# Nanobody substitutions against a DUF1871 family protein

The target is a DUF1871 family protein: MTILEDVNEILFTKWDPIGVRGVAPADEYMSIAVEIIELCGDEADPSQIAKFLAEKRTQDMMIEMDKSTDARAAKEIAAVINARKVQ

The starting nanobody, numbered sequentially along its chain: EVQLAESGGGLVEPGGSLRLSCAASGRTSSILAMGWGRQAPGKQRELVATINLAGTINYVDSVKGRFTISRDNAKNTVYLQMNSLKPEDTAVYYCNALSRKRGGGYERSWGQGTQVTVSS

Structure prediction before any mutation:
């Protein structure tokens, strides 16, 4: 799987603030995955990713803040991104 | 473009009930969730209740157990049953839809609003 596919999978299965898993295409969050990879540069910072996810949730989607979900997803996304840069 | 039309607001005594309705039209295939928000005088608009495509429902804590959101089988209409109303529920209630934007991203569209007044 590509790094984009990995990040999208985490967004779709572990983050999914709209709750579209099972009813929308599995690539629903691919555009957000692209934004995260562009945001991160050489190394991924979980805190930066968590802030970005919180902004998407509260500002773009106008969904109530959920810091624990955003932080947990951000840690997994950062881990996947940083693991791939070792290659 | 999604258009939203609300109805059902009014004046009711504390402890009373109202049922709000909202019909969506236009680009309804882009809708991912529908719901209700409210704006009390001097306050910011807040989401009150939402229902997504999967049927998952969320409420703000202040209305849990008193308000019920539902969607009809056509998927383009949502309702808000409001029971045990309190003066603190007085607000303009807005229907809303979360939808995909053309070209990517998300947006929430709002109706014109319907006034709910809870007063003795």
């Amino acid at each position: 799987m590509t790094i984009l596919e990995d990040v999208n999978e985490i967004l779709f299965t572990k983050w999914d603030p709209i709750g579209v898993r099972g009813v929308a295409p599995a690539d629903e969050y691919m555009s957000i995955a692209v934004e995260i990879i562009e945001l991160c540069g050489d190394e991924a910072d979980p805190s930066q990713i968590a802030k970005f996810l919180a902004e998407k949730r509260t500002q773009d989607m106008m969904i109530e803040m959920d810091k624990s979900t955003d932080a947990r997803a951000a840690k997994e996304i950062a881990a996947v991104i940083n693991a791939r840069k070792v290659q | 473009e999604v258009q939203l039309a609300e109805s059902g607001g009014g004046l009711v005594e504390p402890g009373g009930s109202l049922r709000l309705s909202c019909a969506a039209s236009g680009r309804t295939s882009s809708i991912l969730a529908m719901g209700w928000g409210r704006q009390a005088p001097g306050k910011q608009r807040e989401l009150v209740a939402t229902i997504n495509l999967a049927g998952t429902i969320n409420y703000v804590d202040s209305v849990k157990g008193r308000f019920t959101i539902s969607r009809d089988n056509a998927k383009n209409t949502v309702y808000l049953q409001m029971n045990s109303l309190k003066p603190e529920d007085t607000a303009v209630y807005y229907c809303n839809a979360l939808s995909r934007k053309r070209g990517g991203g998300y947006e929430r569209s709002w109706g014109q609003g319907t006034q709910v007044t809870v007063s003795s």

All structures and outcomes here come from computation, not from measurement.

## CDR3 and the target's methionines

Problem 1. What happens to predicted binding with G104V in the binder?

Solution. It decreases. Binder Gly104 has no steady target contact, yet the variant cannot be placed confidently on the target. Lost contacts do not explain this; the loop may need glycine's flexibility.

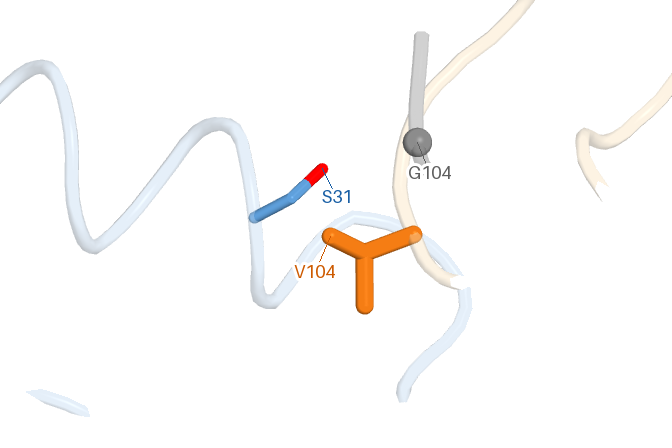
G104V beside target Ser31, with the old side chain gray, the new one orange and target residues blue. Each close-up shows one of several predicted models, with close polar atoms joined by dashes; the discussion ignores those that don't recur across predictions.

Problem 2. Does R108W push predicted affinity up or down?

Solution. Down. Binder Arg108 hydrogen-bonds to the backbone of target Met61 and rests against Met62. Tryptophan yields no reliable pose, perhaps because its rigid ring cannot reproduce that bond.

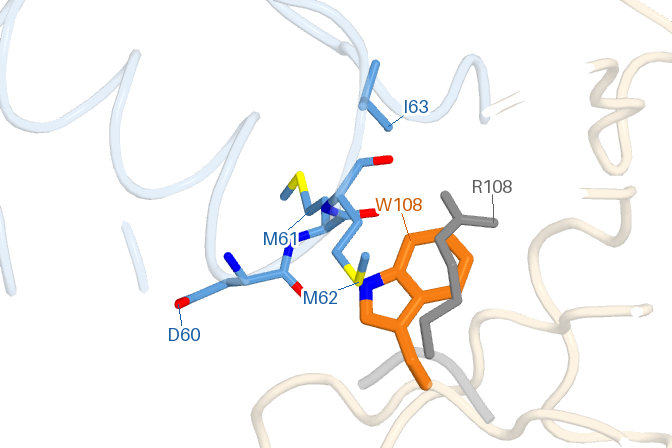
R108W, overlaid on the earlier pose, with target Asp60, Met61, Met62 and Ile63.

Problem 3. Evaluate L98I with R108Y: better binder, worse or equivalent?

Solution. Worse, by prediction. Binder Leu98 lies against target Ile18 and Met61, while binder Arg108 bonds to that methionine's backbone. The variant's placement is uncertain, and this trial cannot apportion the blame.

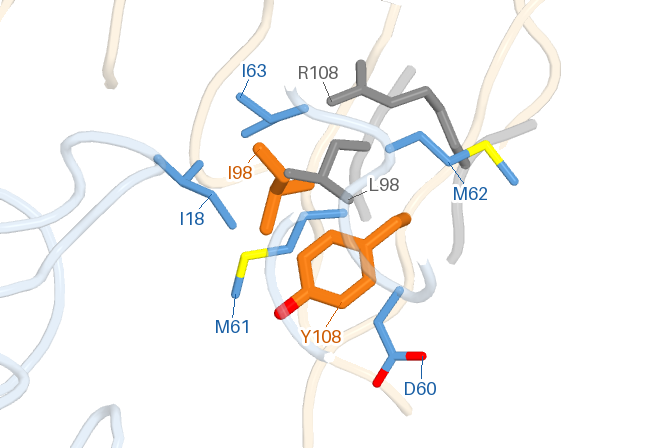
L98I and R108Y with target Ile18, Met61, Met62 and Ile63.

Problem 4. Does L98I with Y106R compromise binding relative to the working design?

Solution. Yes, predicted binding suffers. Binder Tyr106 shares target Ile18 and Met61 with binder Leu98, and hydrogen-bonds to target Glu28 through both that residue's side chain and backbone. No convincing complex emerges; arginine may be a poor replacement for a packed ring.

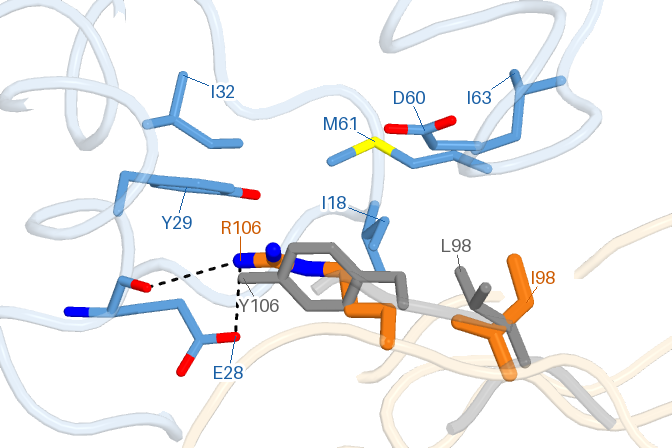
L98I and Y106R with target Ile18, Glu28, Tyr29 and Met61.

Problem 5. Would Y106F with E107R make the nanobody bind any differently?

Solution. Yes, more weakly in the model, with no dependable pose. Phenylalanine lacks the hydroxyl that lets binder Tyr106 bond to target Glu28. That could matter, but the trial also reverses the charge of binder Glu107, which grazes target Asp60.

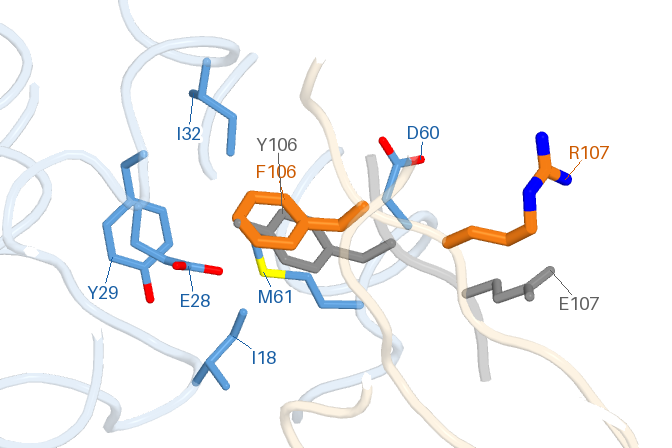
Y106F and E107R with target Ile18, Glu28, Asp60 and Met61.

## CDR1, CDR2 and their CDR3 neighbours

Problem 6. Suppose L32N is introduced. What happens to binding?

Solution. It is predicted to decrease. Binder Leu32, in CDR1, sits against target Ile18, and the variant finds no settled position. A polar amide probably suits this hydrophobic neighbour poorly.

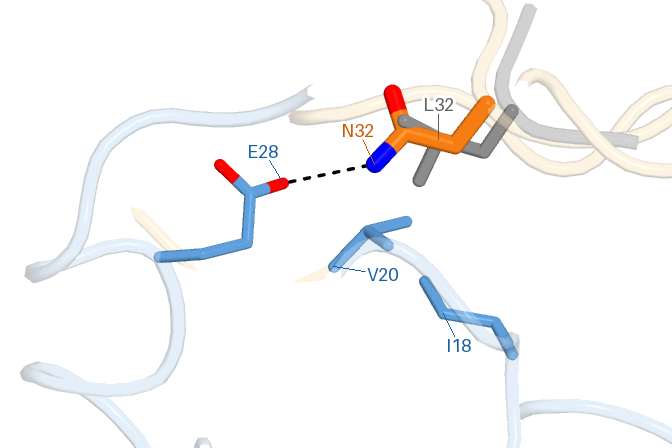
L32N with target Ile18, Val20 and Glu28.

Problem 7. Does L53V with A54N move affinity up or down?

Solution. Down, as computed. Both original CDR2 residues touch target Val23, and their replacements give no trustworthy pose. Shortening one side chain or making the other polar may spoil this nonpolar patch.

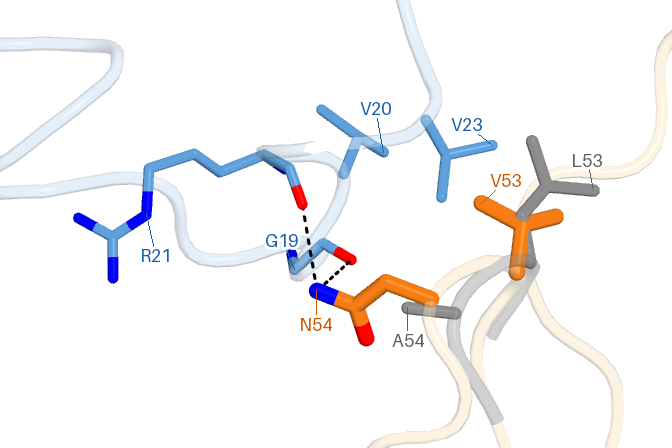
L53V and A54N with target Gly19, Val20, Arg21 and Val23.

Problem 8. Is the binder better, worse or equivalent with L32E and R100Y?

Solution. It is predicted to be worse. One substitution puts a charge where binder Leu32 meets target Ile18; the other removes the salt bridge from binder Arg100 to target Glu28. Either could explain why the variant cannot be placed reliably.

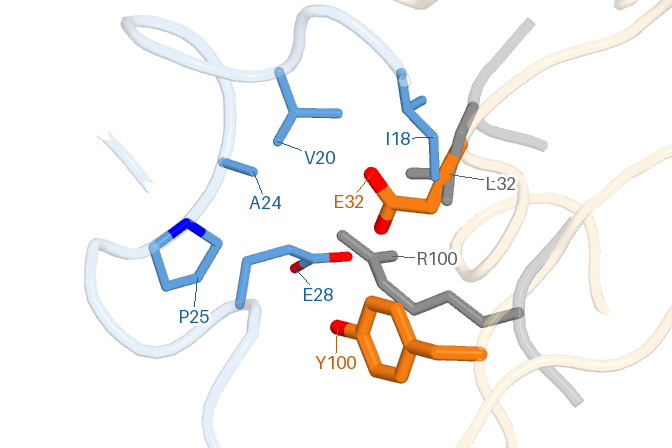
L32E and R100Y with target Ile18, Val20 and Glu28.

Problem 9. Does N58D compromise predicted binding?

Solution. No, it roughly matches the working design. Neither asparagine nor aspartate at this CDR2 position keeps contact with the target, which may explain the tolerance. The substitution is not carried forward.

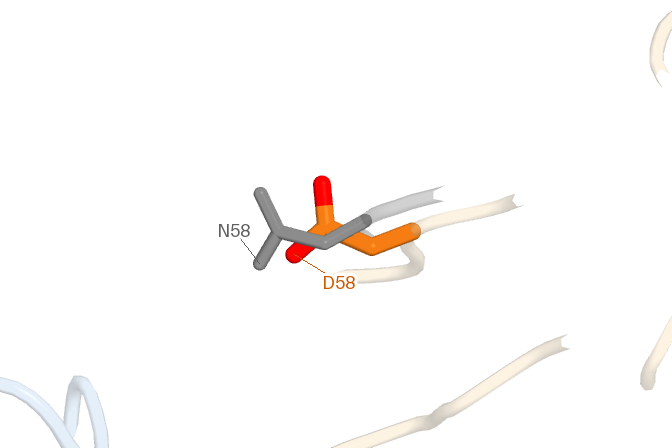
N58D, with no target residue near enough to draw.

Problem 10. Would N52T with Y106F change how the nanobody binds?

Solution. Yes, it is expected to bind more weakly. Binder Asn52 hydrogen-bonds to the backbone of target Ile18 and Gly19. Threonine may fall short, while phenylalanine cannot keep tyrosine's bonds to target Glu28. The pose is too uncertain to check.

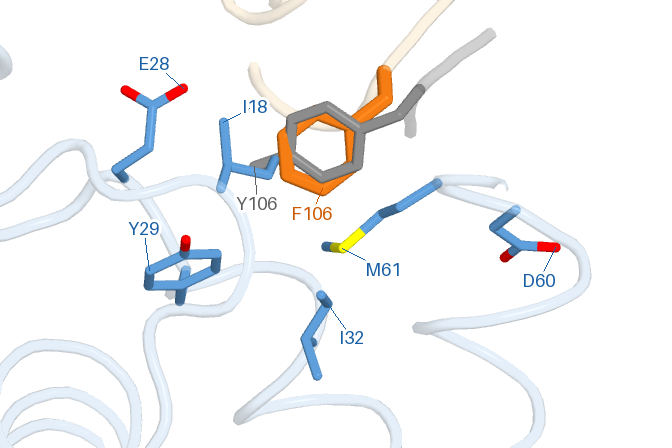
Y106F with target Ile18, Glu28, Tyr29 and Met61.

Problem 11. What happens to binding when L98I accompanies R100Y?

Solution. Predicted binding decreases, and no clear pose remains. Losing the salt bridge to target Glu28 is a plausible cause, although the residue facing target Ile18 and Met61 changes too.

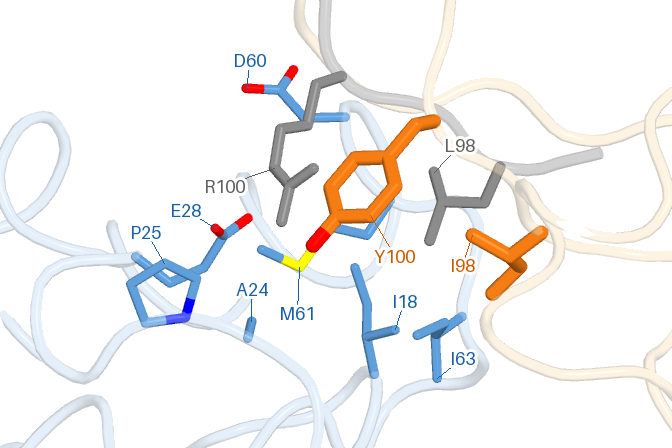
L98I and R100Y with target Ile18, Glu28 and Met61.

Problem 12. Does A54R send predicted affinity up or down?

Solution. Down. The methyl group of binder Ala54 rests on target Val23. Arginine leaves the complex unresolved, suggesting that a long, charged side chain fits poorly here.

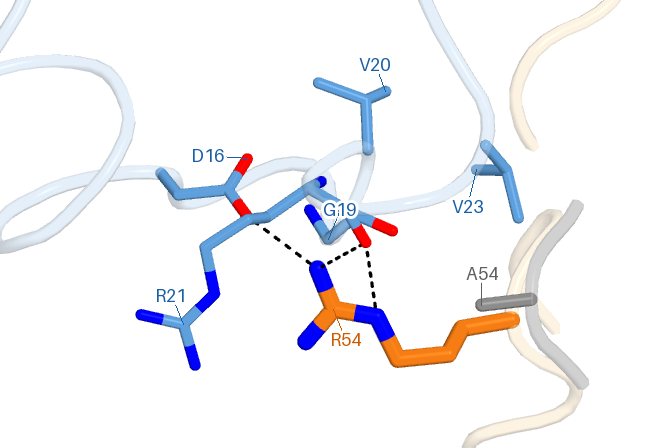
A54R with target Asp16, Arg21 and Val23.

## CDR3 between target Glu28 and Asp60

Problem 13. Evaluate E107A: better binder, worse or equivalent?

Solution. Worse in the prediction, so the starting sequence remains the working design. Binder Glu107 only brushes target Asp60, which does not explain why the alanine variant lacks a reliable pose.

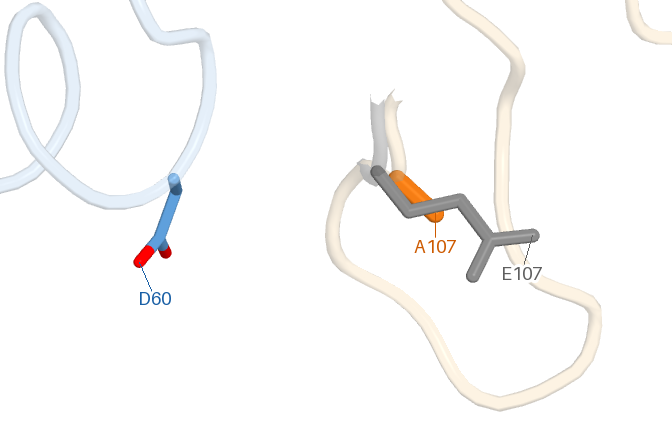
E107A with target Asp60.

Problem 14. Does Y106H compromise binding?

Solution. No, it is a large predicted improvement and joins the working design. Histidine keeps tyrosine's packing against target Ile18 and Met61 and a hydrogen bond to Glu28, gives up the bond to that residue's backbone, and adds contact with target Tyr29. Elsewhere, binder Leu32 reaches target Glu28, and the backbone of binder Gly105 bonds to target Ser31. The smaller polar ring may let the loops seat more closely.

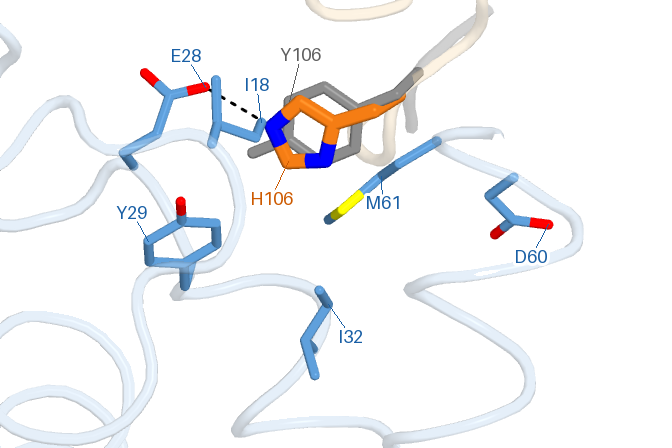
Y106H with target Ile18, Glu28, Tyr29 and Met61.

Problem 15. Would G104V with G105R leave binding any different?

Solution. Yes, far weaker by prediction. Binder Gly104 skims target Ser31, to which the backbone of binder Gly105 bonds. Replacing both leaves no credible pose, possibly because the loop cannot make the same turn.

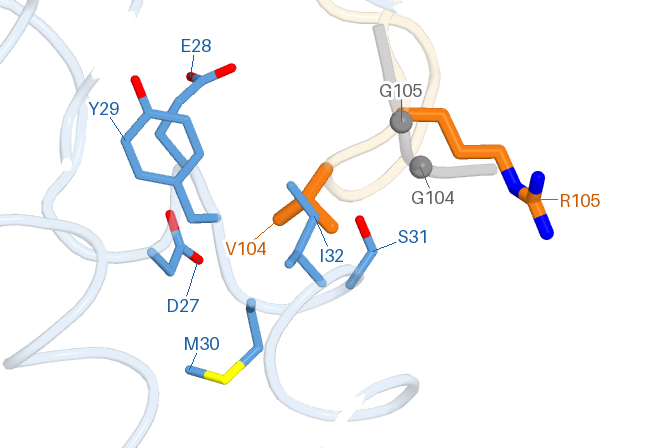
G104V and G105R, overlaid on the earlier pose, with target Glu28, Tyr29 and Ser31.

Problem 16. What happens to binding with A33E and G105R?

Solution. Predicted binding increases, and both substitutions are kept. Binder position 33 has no steady target contact before or after. Binder Arg105 loses glycine's bond to target Ser31 and sits near the like charge of target Lys56. However, the backbone of binder Gly104 takes over the bond, and binder Leu53 gains contact with target Ala24. These shifts may explain the gain, though neither substitution can be credited alone.

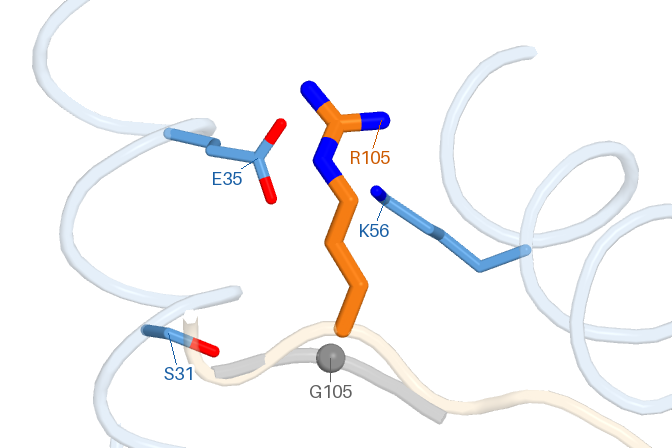
G105R with target Ser31, Glu35 and Lys56.

Problem 17. On this working design, does E107A push affinity up or down?

Solution. Up, as modelled, and it is carried forward. Alanine, like glutamate, makes only marginal contact with target Asp60. Removing a negative charge may ease repulsion, but the same substitution hurts in trial 13, so any benefit seems to depend on the intervening changes.

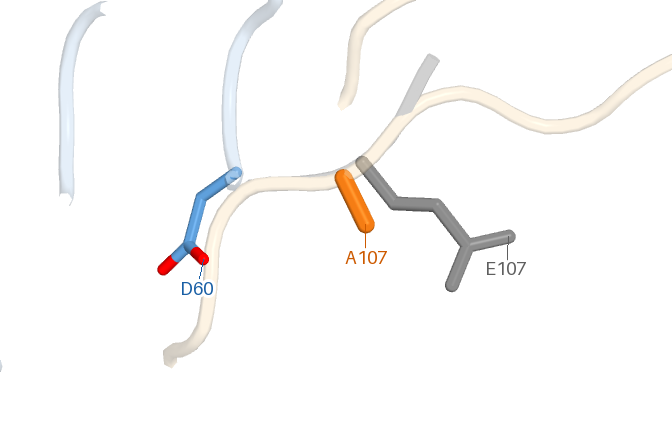
E107A beside target Asp60.

Problem 18. Evaluate R105G with H106Y: better binder, worse or equivalent?

Solution. Far worse, by prediction, so neither is kept. Binder Gly105 still grazes target Ser31 but lacks arginine's light touch on Asp60. Tyrosine adds packing against target Glu28 and Ile32 and a bond to the Glu28 backbone, and binder Ala54 gains contact with target Val23. Yet binder Leu32, Leu47 and Leu53 lose their respective contacts with target Val20, Met62 and Ala24. The larger ring may win local contacts at the expense of the wider fit, although this trial does not isolate it.

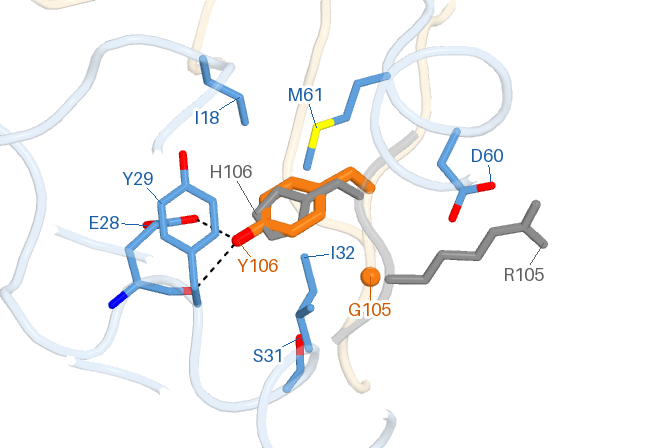
R105G and H106Y with target Glu28, Tyr29, Ser31 and Ile32.

Problem 19. Does L98I alone compromise binding relative to the working design?

Solution. No, it is a predicted improvement and is retained. Isoleucine keeps contact with target Ile18 and trades Met61 for Ile63. Binder Arg108 gains a backbone-to-backbone hydrogen bond with target Asp60, while binder Leu47 loses contact with target Met62. Branching nearer the backbone may suit this hydrophobic patch. The losses in trials 3, 4 and 11 could reflect the partner substitutions or the earlier working design.

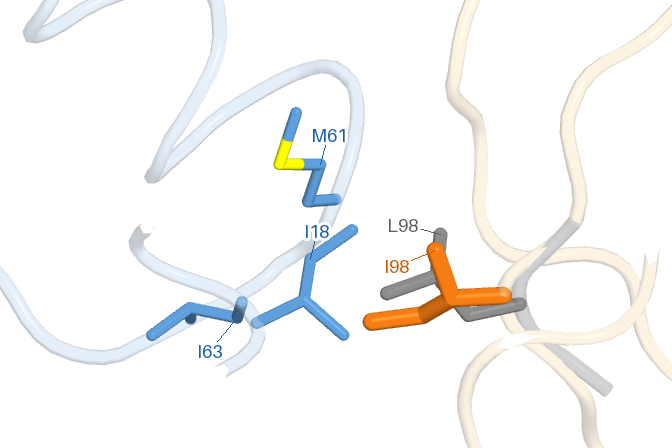
L98I with target Ile18, Met61 and Ile63.

## The whole interface

The best design carries A33E, L98I, G105R, Y106H and E107A, has a confidently modelled interface, and is predicted to bind far better than the start: EVQLAESGGGLVEPGGSLRLSCAASGRTSSILEMGWGRQAPGKQRELVATINLAGTINYVDSVKGRFTISRDNAKNTVYLQMNSLKPEDTAVYYCNAISRKRGGRHARSWGQGTQVTVSS

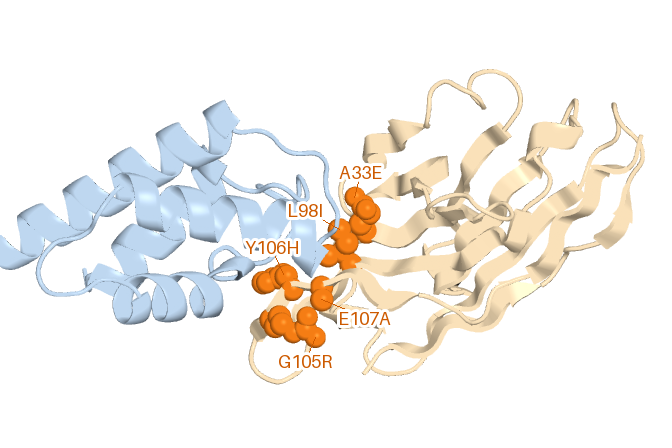
The final complex, with the target pale blue, the binder pale orange and side chains that differ from the start as orange spheres.

The predictions favor nonpolar side chains against the target's loops: binder Leu32 and Ile98 around target Ile18, binder Leu53 and a small Ala54 on target Val23, and framework Trp110 on target Met62.

They also favor well-placed polar partners. Binder Asn52 and Arg108 bond to the target's backbone, while binder Arg100 and His106 engage target Glu28. Compact, hydrogen-bonding histidine at binder position 106 gives the largest single predicted gain.

In the binder, the predictions argue against polar residues at 32, bulk at 54, aromatic replacements for Arg100 or Arg108, and valine in place of Gly104, though the evidence at 100 comes only from paired substitutions. Glu33 and Arg105 are supported only together, and Ala107 only once they and His106 are present, so a substitution that fails in one design can merit another trial as its surroundings change.